# Fitting a minibinder to the strand edge of an acyl-CoA thioesterase

The surface to cover is an exposed β-strand, with a patch of helix beside it, on an acyl-CoA thioesterase from Halobacteriaceae. The strand offers backbone hydrogen bonds along its edge. Its side chains alternate, with leucine and phenylalanines on one face, and a histidine and acidic residues on the other.

Target sequence: MFEYTRTVAVRYQDFDTVGVANNATFATLVEEGRRYYLEDHLGISLDDSRVVLAHLEFDFERPVTEPTSVEVAVRAEDVGSSSFTLAYEVTQHGERIATAQSTQVAVDDAGRPRDLPESWRDALA

Starting minibinder, 63 residues: MSRREREVLEILRRVMRKGGMSEEAYEEKAAEVREAFATGEEDVLVFEFEAKNGHTRRVEFNL

A model of the two together, with the target as the first chain:
């Protein structure tokens, strides 16, 4: 149940000599989807906000073999006091390529966890 | 051990266990985590492995 999806380009330079995109490219694709979701969809400015990406995990199910584009679907999954988790689904031509999850932590100027702004909690709900 | 180190180890164990990896395999990677925190020299850790179902799993931590 993903309400937000973003088309993300896959470039020829992202492919190895066997003709498949490498796993590090998926991190870049997910990060692009994450940025658009937070900034465009939720109005959370990553440039103006102190948010660190605590961890990112992937399950790679199928290779990407066409240097065109993929769809990156994004949704909020868990919202804690200072952190929130985003879930991702990467598809191409209607087939699931990979899934991912990332956890973001709001931090203060000293880099310590702080409470999520109320506006963020409302947007992520 | 720090709170962050504990969190990283717990997440890594969960991810590896879900992938069907043995406790011994986890302990090898956990040693890498402990070393990174002991030296303070690493900003990022990346672990990648082939899970029991044949999928590649990857987890990245910003320390």
């Amino acid at each position: 149940m993903f309400e937000y999806t973003r088309t993300v380009a896959v470039r020829y330079q992202d492919f190895d000599t066997v003709g498949v995109a490498n796993n590090a490219t998926f991190a870049t694709l997910v990060e692009e989807g994450r940025r658009y979701y937070l900034e465009d969809h939720l109005g959370i400015s990553l440039d103006d906000s102190r948010v660190v990406l605590a961890h990112l995990e992937f399950d790679f199910e199928r290779p990407v073999t066409e240097p065109t584009s993929v769809e990156v679907a994004v949704r909020a999954e868990d919202v804690g006091s200072s952190s929130f988790t985003l879930a991702y689904e990467v598809t191409q031509h209607g087939e699931r390529i990979a899934t991912a999850q990332s956890t973001q932590v709001a931090v203060d100027d000293a880099g310590r966890p702080r409470d999520l702004p109320e506006s963020w909690r409302d947007a992520l709900a | 051990m720090s709170r962050r180190e504990r969190e990283v180890l717990e997440i890594l164990r969960r991810v590896m266990r879900k992938g069907g990896m043995s406790e011994e395999a986890y302990e090898e990677k956990a040693a890498e985590v402990r070393e990174a925190f002991a030296t303070g020299e690493e900003d990022v850790l990346v672990f990648e492995f082939e899970a029991k179902n044949g999928h590649t799993r990857r987890v990245e931590f910003n320390l």

The binder lays its second strand along this edge, pairing its Thr56, Arg58, Glu60 and Asn62 with the backbone of target Phe60, Phe58, Leu56 and Ala54, respectively. Its first helix covers the polar face. All structures and binding changes here are computed predictions, not measurements. Each trial mutates the parent sequence, meaning the best design so far.

## Trial 1: R14N, E48L and N62F

In the binder, helix residue Arg14 forms a salt bridge with target Glu57, first-strand Glu48 hydrogen-bonds to target Asn23, and Asn62 bonds to the backbone of target Leu53. I'd call this set a loser for predicted binding.

Asn14 makes no lasting contact and Leu48 only grazes Asn23, while Phe62 rests against target Leu53 and His55. The lost polar bonds may outweigh that packing.

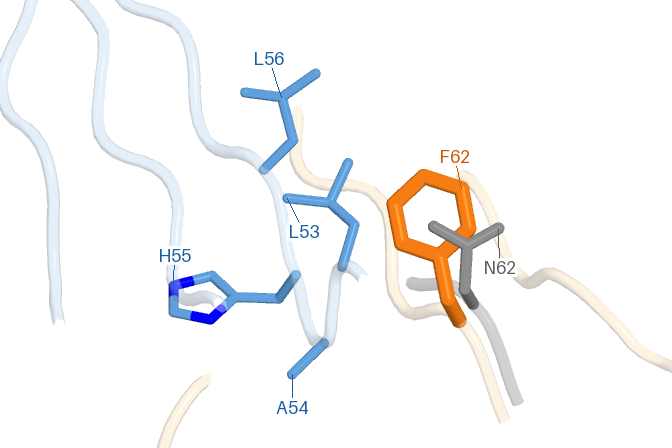
N62F beside target Leu53, Ala54 and His55, with the old side chain gray, the new one orange and target residues blue. Only one of the repeated predictions is pictured each time, with dashes for its possible hydrogen bonds; only those that persist from model to model count as bonds in the text.

## Trial 2: R4G, H55L and E60S

Arg4, on the binder's helix, bonds to the backbone of target Ala54. On the pairing strand, binder His55 bonds to target Asp59, and Glu60 lies against target Leu56. The variant is predicted to bind far more weakly than the parent sequence.

No reliable docking emerges, so its contacts are unknown. Removing hydrogen bonds at both ends of the interface is a plausible cause.

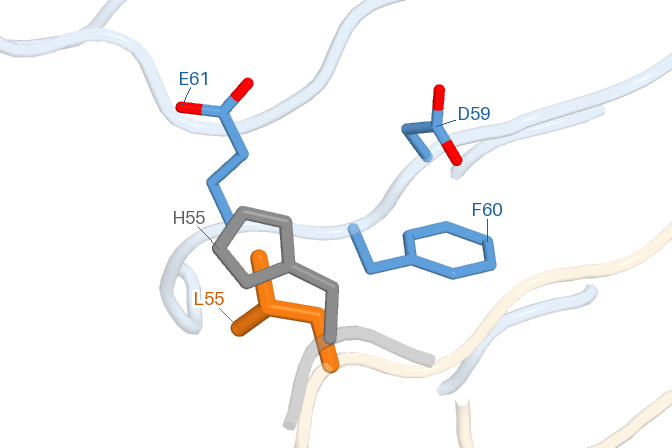
H55L near target Asp59, Phe60 and Glu61.

## Trial 3: E48Q, R57K and E60Q

Binder Glu48 and Glu60 touch target Asn23 and Leu56, while Arg57 bridges to target Glu57 and Asp59. Predicted affinity is essentially unaltered, and the parent sequence stays.

Lys57 keeps only the Asp59 bridge, Gln48 brushes Asn23, and Gln60 retains its backbone pairing. Binder Val15 now meets target Glu57, perhaps offsetting the losses.

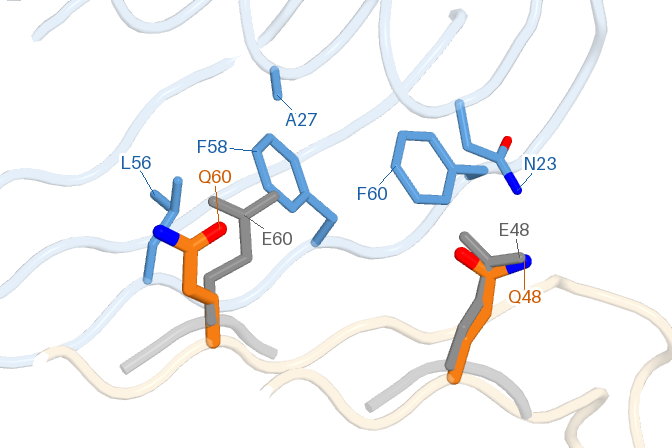
E60Q and E48Q with target Asn23, Leu56 and Phe58.

## Trial 4: R57H, R58M and E60I

Binder Arg57 faces the target's acidic pair, while Arg58 and Glu60 lie over target Phe58, Phe60 and Leu56. Here the mutations keep modelled binding about steady and are not carried forward.

Met58 adds contact with target Asn23, Ile60 sits against Leu56, and His57 hydrogen-bonds to Asp59. A better match to the hydrophobic face may balance the lost salt bridges.

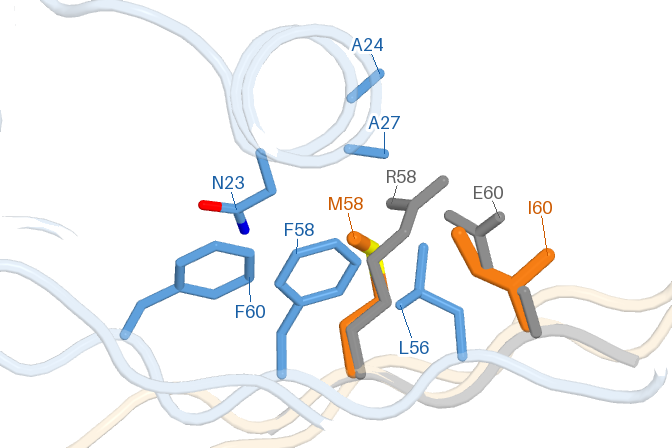
R58M and E60I beside target Asn23, Leu56, Phe58 and Phe60.

## Trial 5: R4Y, R14Y and R58E

These binder arginines contact target Ala54, Glu57 and the phenylalanine pair, respectively. The computed verdict is strongly destabilizing for binding.

The binder docks differently: Tyr4 reaches target Phe60 through Arg62, Tyr14 meets Ala27, and Glu58 pairs with Ala54 and Leu56. The arginines may together help set the original alignment.

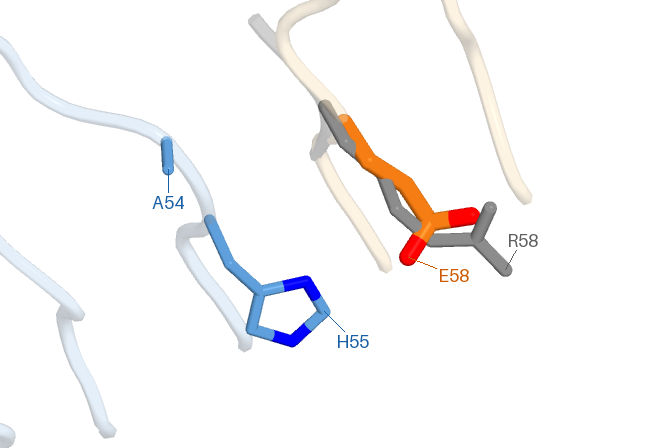
R58E near target Ala54 and His55, with the parent superimposed on the variant.

## Trial 6: E48Y, E60Q and F61I

Binder Phe61, on the pairing strand, leans against target His55, while Glu48 and Glu60 touch target Asn23 and Leu56. These mutations appear highly detrimental to predicted binding.

The binder's placement becomes uncertain. Since E60Q is tolerated in trial 3, suspicion falls on the bulky Tyr48 or the missing ring at position 61.

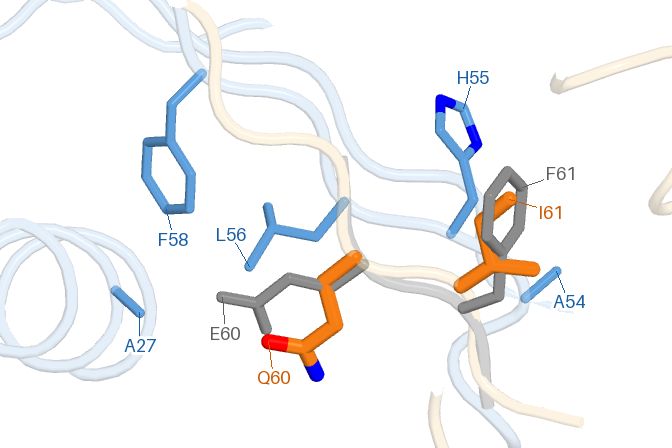
E60Q and F61I with target His55, Leu56 and Phe58.

## Trial 7: E60D, F61H and N62K

These consecutive binder residues cover target Leu53 through Leu56. I'd call the combination a heavy loser for expected binding.

There is no trustworthy complex to inspect. Aspartate is a poor strand former and histidine is more polar than phenylalanine, so this end of the strand may loosen.

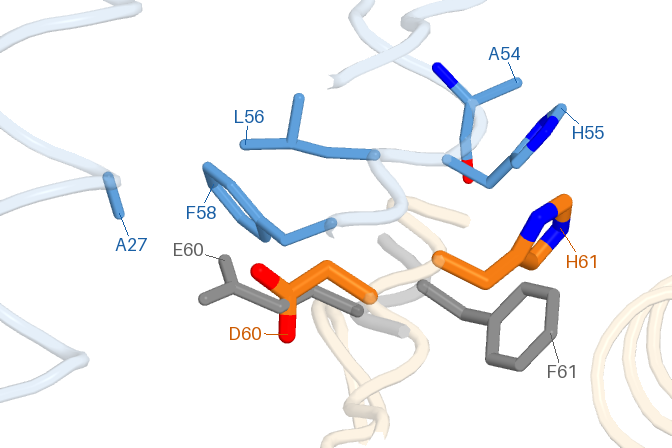
E60D and F61H near target His55 and Leu56, with the variant overlaid on the parent's pose.

## Trial 8: R4I, R14K and V59F

Binder Arg4 bonds to target Ala54, while Arg14 and the strand's Val59 both meet target Glu57. In predicted binding, the variant is far inferior to the parent sequence.

Its docking is unresolved. Isoleucine cannot supply arginine's side-chain hydrogen bond, and phenylalanine may crowd the space that valine fills.

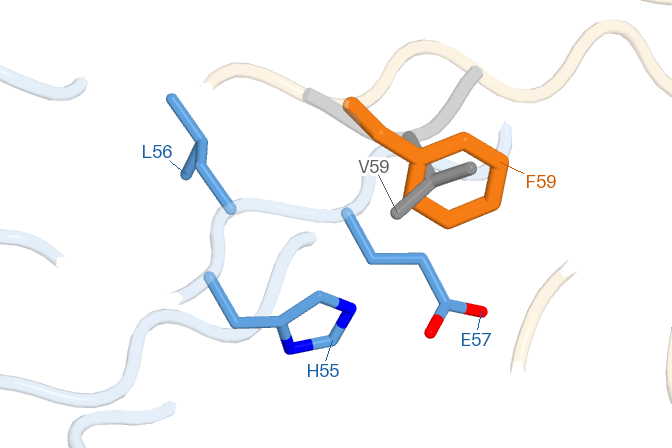
V59F beside target His55, Leu56 and Glu57.

## Trial 9: R4W, H55R and F61S

Binder Arg4 and Phe61 contact target Ala54 and His55, while the binder's own His55 covers target Asp59 through Glu61. Computed affinity is severely compromised.

No convincing arrangement results. Serine probably leaves a gap where the ring was, though either accompanying mutation could also be responsible.

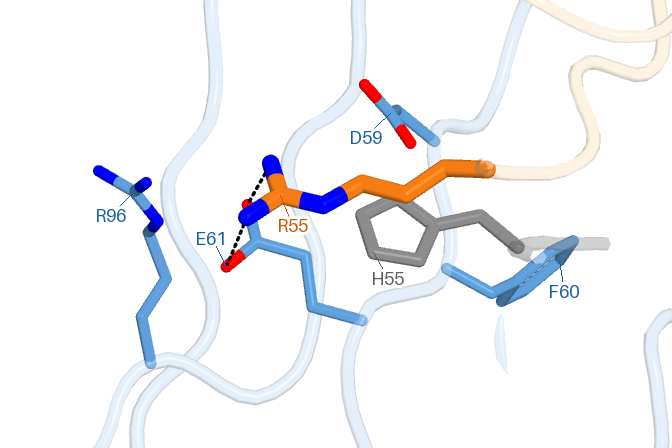
H55R with target Asp59, Phe60, Glu61 and Arg96.

## Trial 10: R4Q, E48K and E60D

Binder Arg4, Glu48 and Glu60 engage target Ala54, Asn23 and Leu56, respectively. Here the mutations lower predicted binding.

Gln4 loses steady contact, Lys48 hardly reaches Asn23, and Asp60 keeps its backbone bond but stops packing against Leu56. Strand pairing seems to need support from side chains.

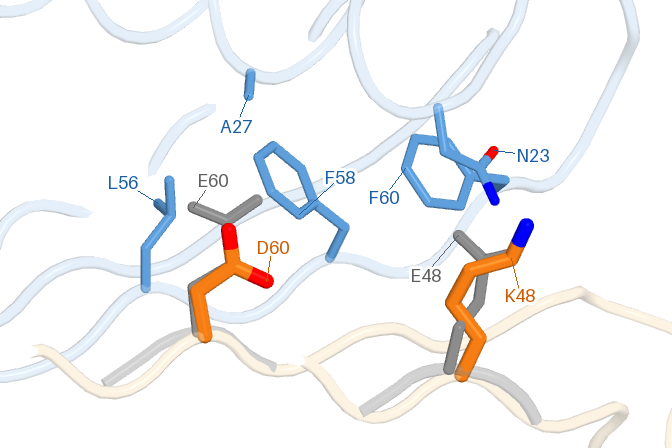
E60D and E48K near target Asn23, Leu56 and Phe58.

## Trial 11: V15R, R58L and N62F

On the binder's helix, Val15 only skims target Glu57. Arg58 covers the target's phenylalanine pair, and Asn62 bonds to target Leu53 and Ala54. The modelled verdict is destabilizing for binding.

Arg15 bridges to Glu57 and bonds to target Gln101, and Leu58 and Phe62 both add packing. However, binder Arg14 loses its own Glu57 bridge, suggesting that the arginines compete for one partner.

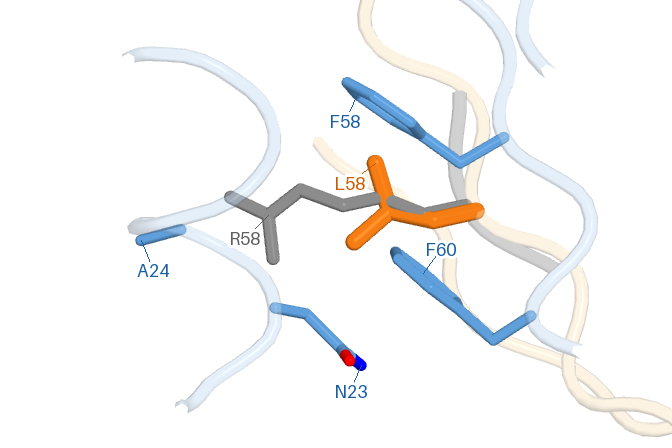
R58L beside target Asn23, Phe58 and Phe60.

## Trial 12: E48L, E60W and F61L

Binder Glu48, Glu60 and Phe61 rest against target Asn23, Leu56 and His55, respectively. This set appears very damaging to computed binding.

The binder has no dependable placement. As in trial 6, an aliphatic residue may be a poor substitute for Phe61, although tryptophan could also be too large at position 60.

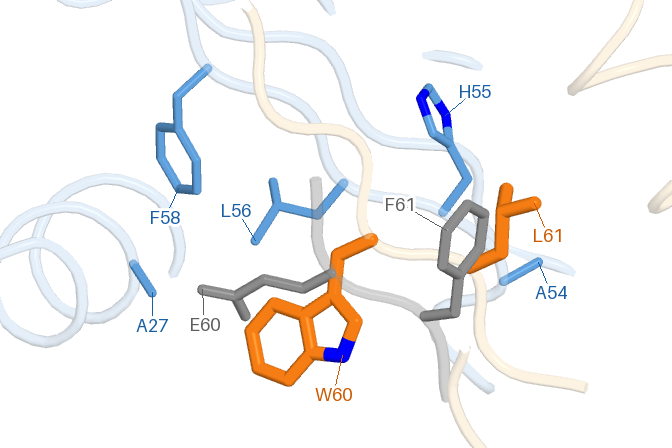
E60W and F61L with target His55, Leu56 and Phe58.

## Trial 13: R4Y, H55Y and E60V

Binder Arg4 and His55 hydrogen-bond to target Ala54 and Asp59, and Glu60 pairs with target Leu56. I'd call this variant a loser by a wide margin for predicted binding.

Its contacts cannot be read reliably. Valine generally suits strands, so the tyrosines are likelier causes, echoing the joint loss of Arg4 and His55 in trials 2 and 9.

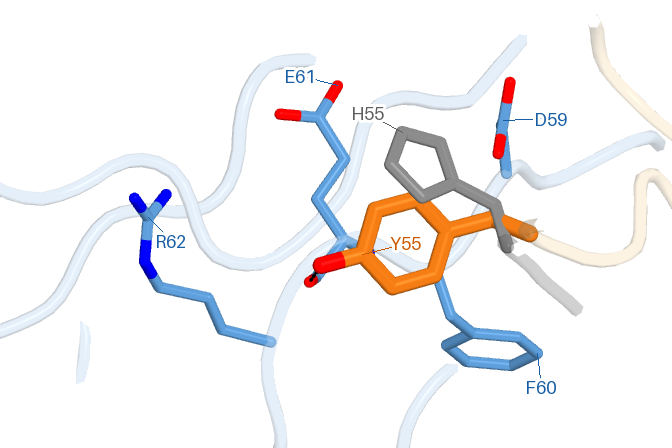
H55Y near target Asp59, Phe60, Glu61 and Arg62.

## Trial 14: M21E, R58L and E60Q

Binder Met21 sits in a loop with no regular target contact, while Arg58 and Glu60 cover the hydrophobic face. The variant is expected to bind less well than the parent sequence.

Leu58 touches target Asn23 and Phe58 but misses Phe60, and Gln60 keeps only its backbone bond. Binder Arg57 also loses its bridge to target Glu57. These losses may add up.

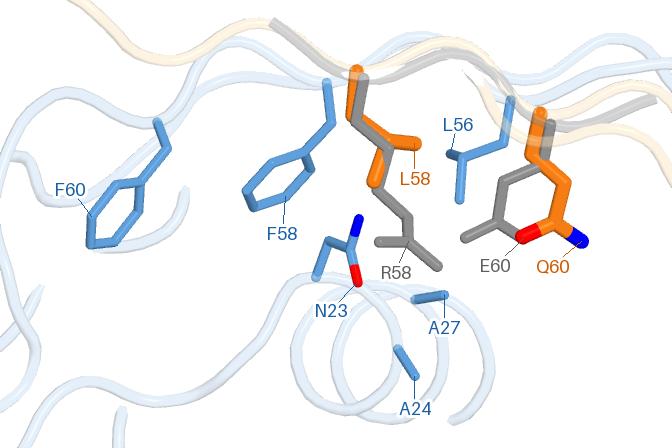
R58L and E60Q beside target Asn23, Leu56, Phe58 and Phe60.

## Trial 15: I11Q, V59K and F61Q

Binder Ile11, from the helix, joins Phe61 against target His55, while Val59 touches target Glu57. Predicted affinity falls sharply.

No well-defined complex forms in the model. Making this hydrophobic cluster polar probably disturbs both the interface and the binder's own packing.

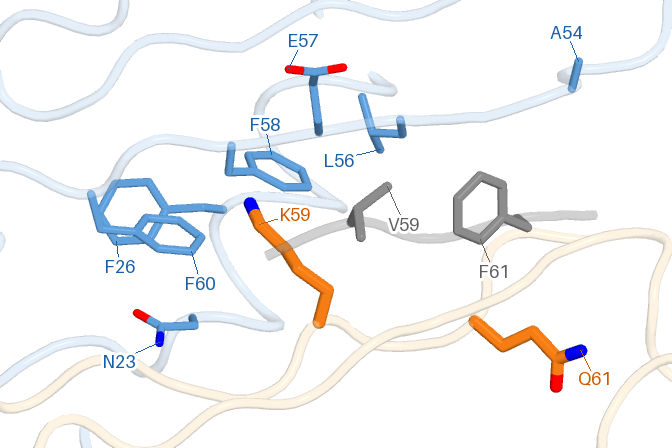
V59K and F61Q near target Ala54, Leu56 and Glu57, with the variant overlaid on the parent's pose.

## Trial 16: V15F, R58M and E60I

Binder Val15 scarcely reaches target Glu57, while Arg58 and Glu60 lay charged side chains over target Phe58, Phe60 and Leu56. Here the mutations raise predicted binding, and all three enter the parent sequence.

Phe15 presses against Glu57, Met58 spans target Asn23 and both phenylalanines, and Ile60 meets Leu56. Binder Arg57 gives up its Glu57 bridge and settles against target Asp59. Trial 4 shares R58M and E60I without a gain, so the difference likely comes from adding Phe15, keeping Arg57, or both.

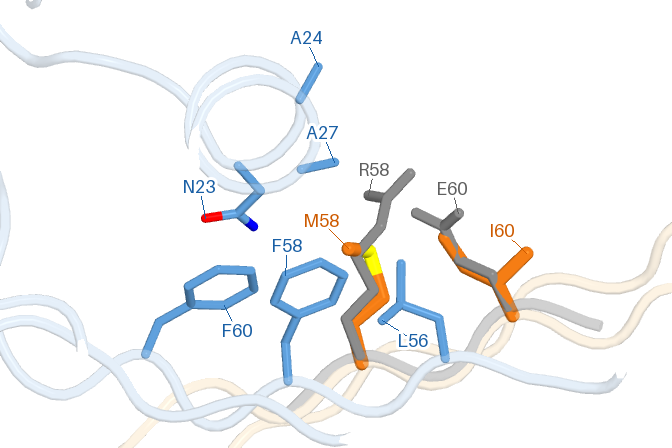
R58M and E60I with target Asn23, Leu56, Phe58 and Phe60.

## Trial 17: E10R, E41L and N62Y

Binder Glu10, in the helix, and Glu41, in a loop, have no lasting target contacts. Asn62 bonds to the backbone of target Leu53 and Ala54. The computed verdict is stabilizing for binding, and these mutations are kept.

Tyr62 preserves the Ala54 pairing and lies across target Leu53, Ala54 and His55. That broader packing may help, but Phe62 makes similar contacts in the weaker-predicted variants of trials 1 and 11. Contacts don't reveal what Arg10 and Leu41 contribute.

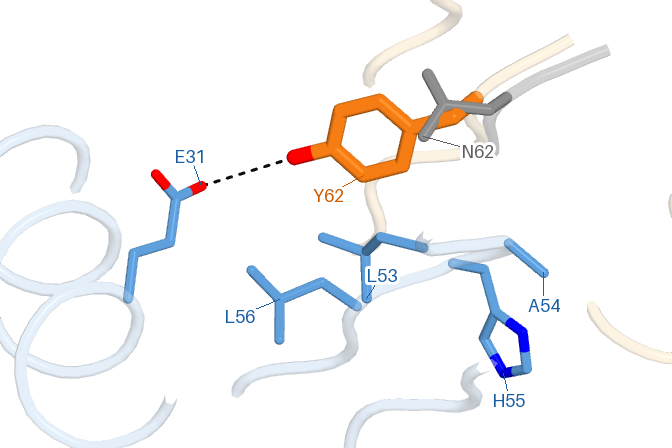
N62Y beside target Glu31, Leu53, Ala54 and His55.

## The resulting design

The best design comes from trial 17 and carries E10R, V15F, E41L, R58M, E60I and N62Y. Its interface is modelled with confidence, and its predicted binding is far better than the starting design's.

Final sequence: MSRREREVLRILRRFMRKGGMSEEAYEEKAAEVREAFATGLEDVLVFEFEAKNGHTRMVIFYL

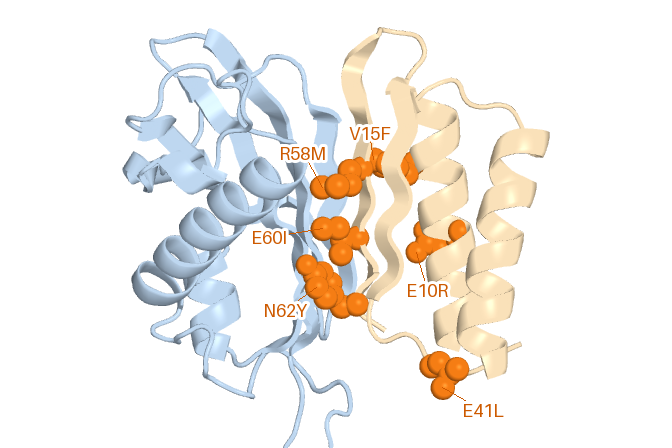
The final complex, with the target pale blue, the binder pale orange and side chains that differ from the start as orange spheres.

## What this target wants

The predictions favor a binder that pairs with the target's edge through the backbone at positions 56, 58, 60 and 62. On the hydrophobic face, the favored combination puts a flexible Met58 over the target's phenylalanines and a branched Ile60 against Leu56, with an aromatic Tyr62 by Leu53.

On the polar face, they favor hydrophobic Ile11 and aromatic Phe61 against target His55, with a small Val59 and a larger Phe15 against target Glu57. Polar partners complete the fit: binder Arg14 for Glu57, binder Arg57 and His55 for Asp59, and Arg4 for the Ala54 backbone.

Avoid shortening binder position 60 to aspartate or serine, or placing a rival arginine beside Arg14. Above all, every variant that replaces binder Arg4, His55, Val59 or Phe61 is predicted to bind worse. None of those mutations is tested alone, so individual blame is uncertain, but the predictions favor keeping all four.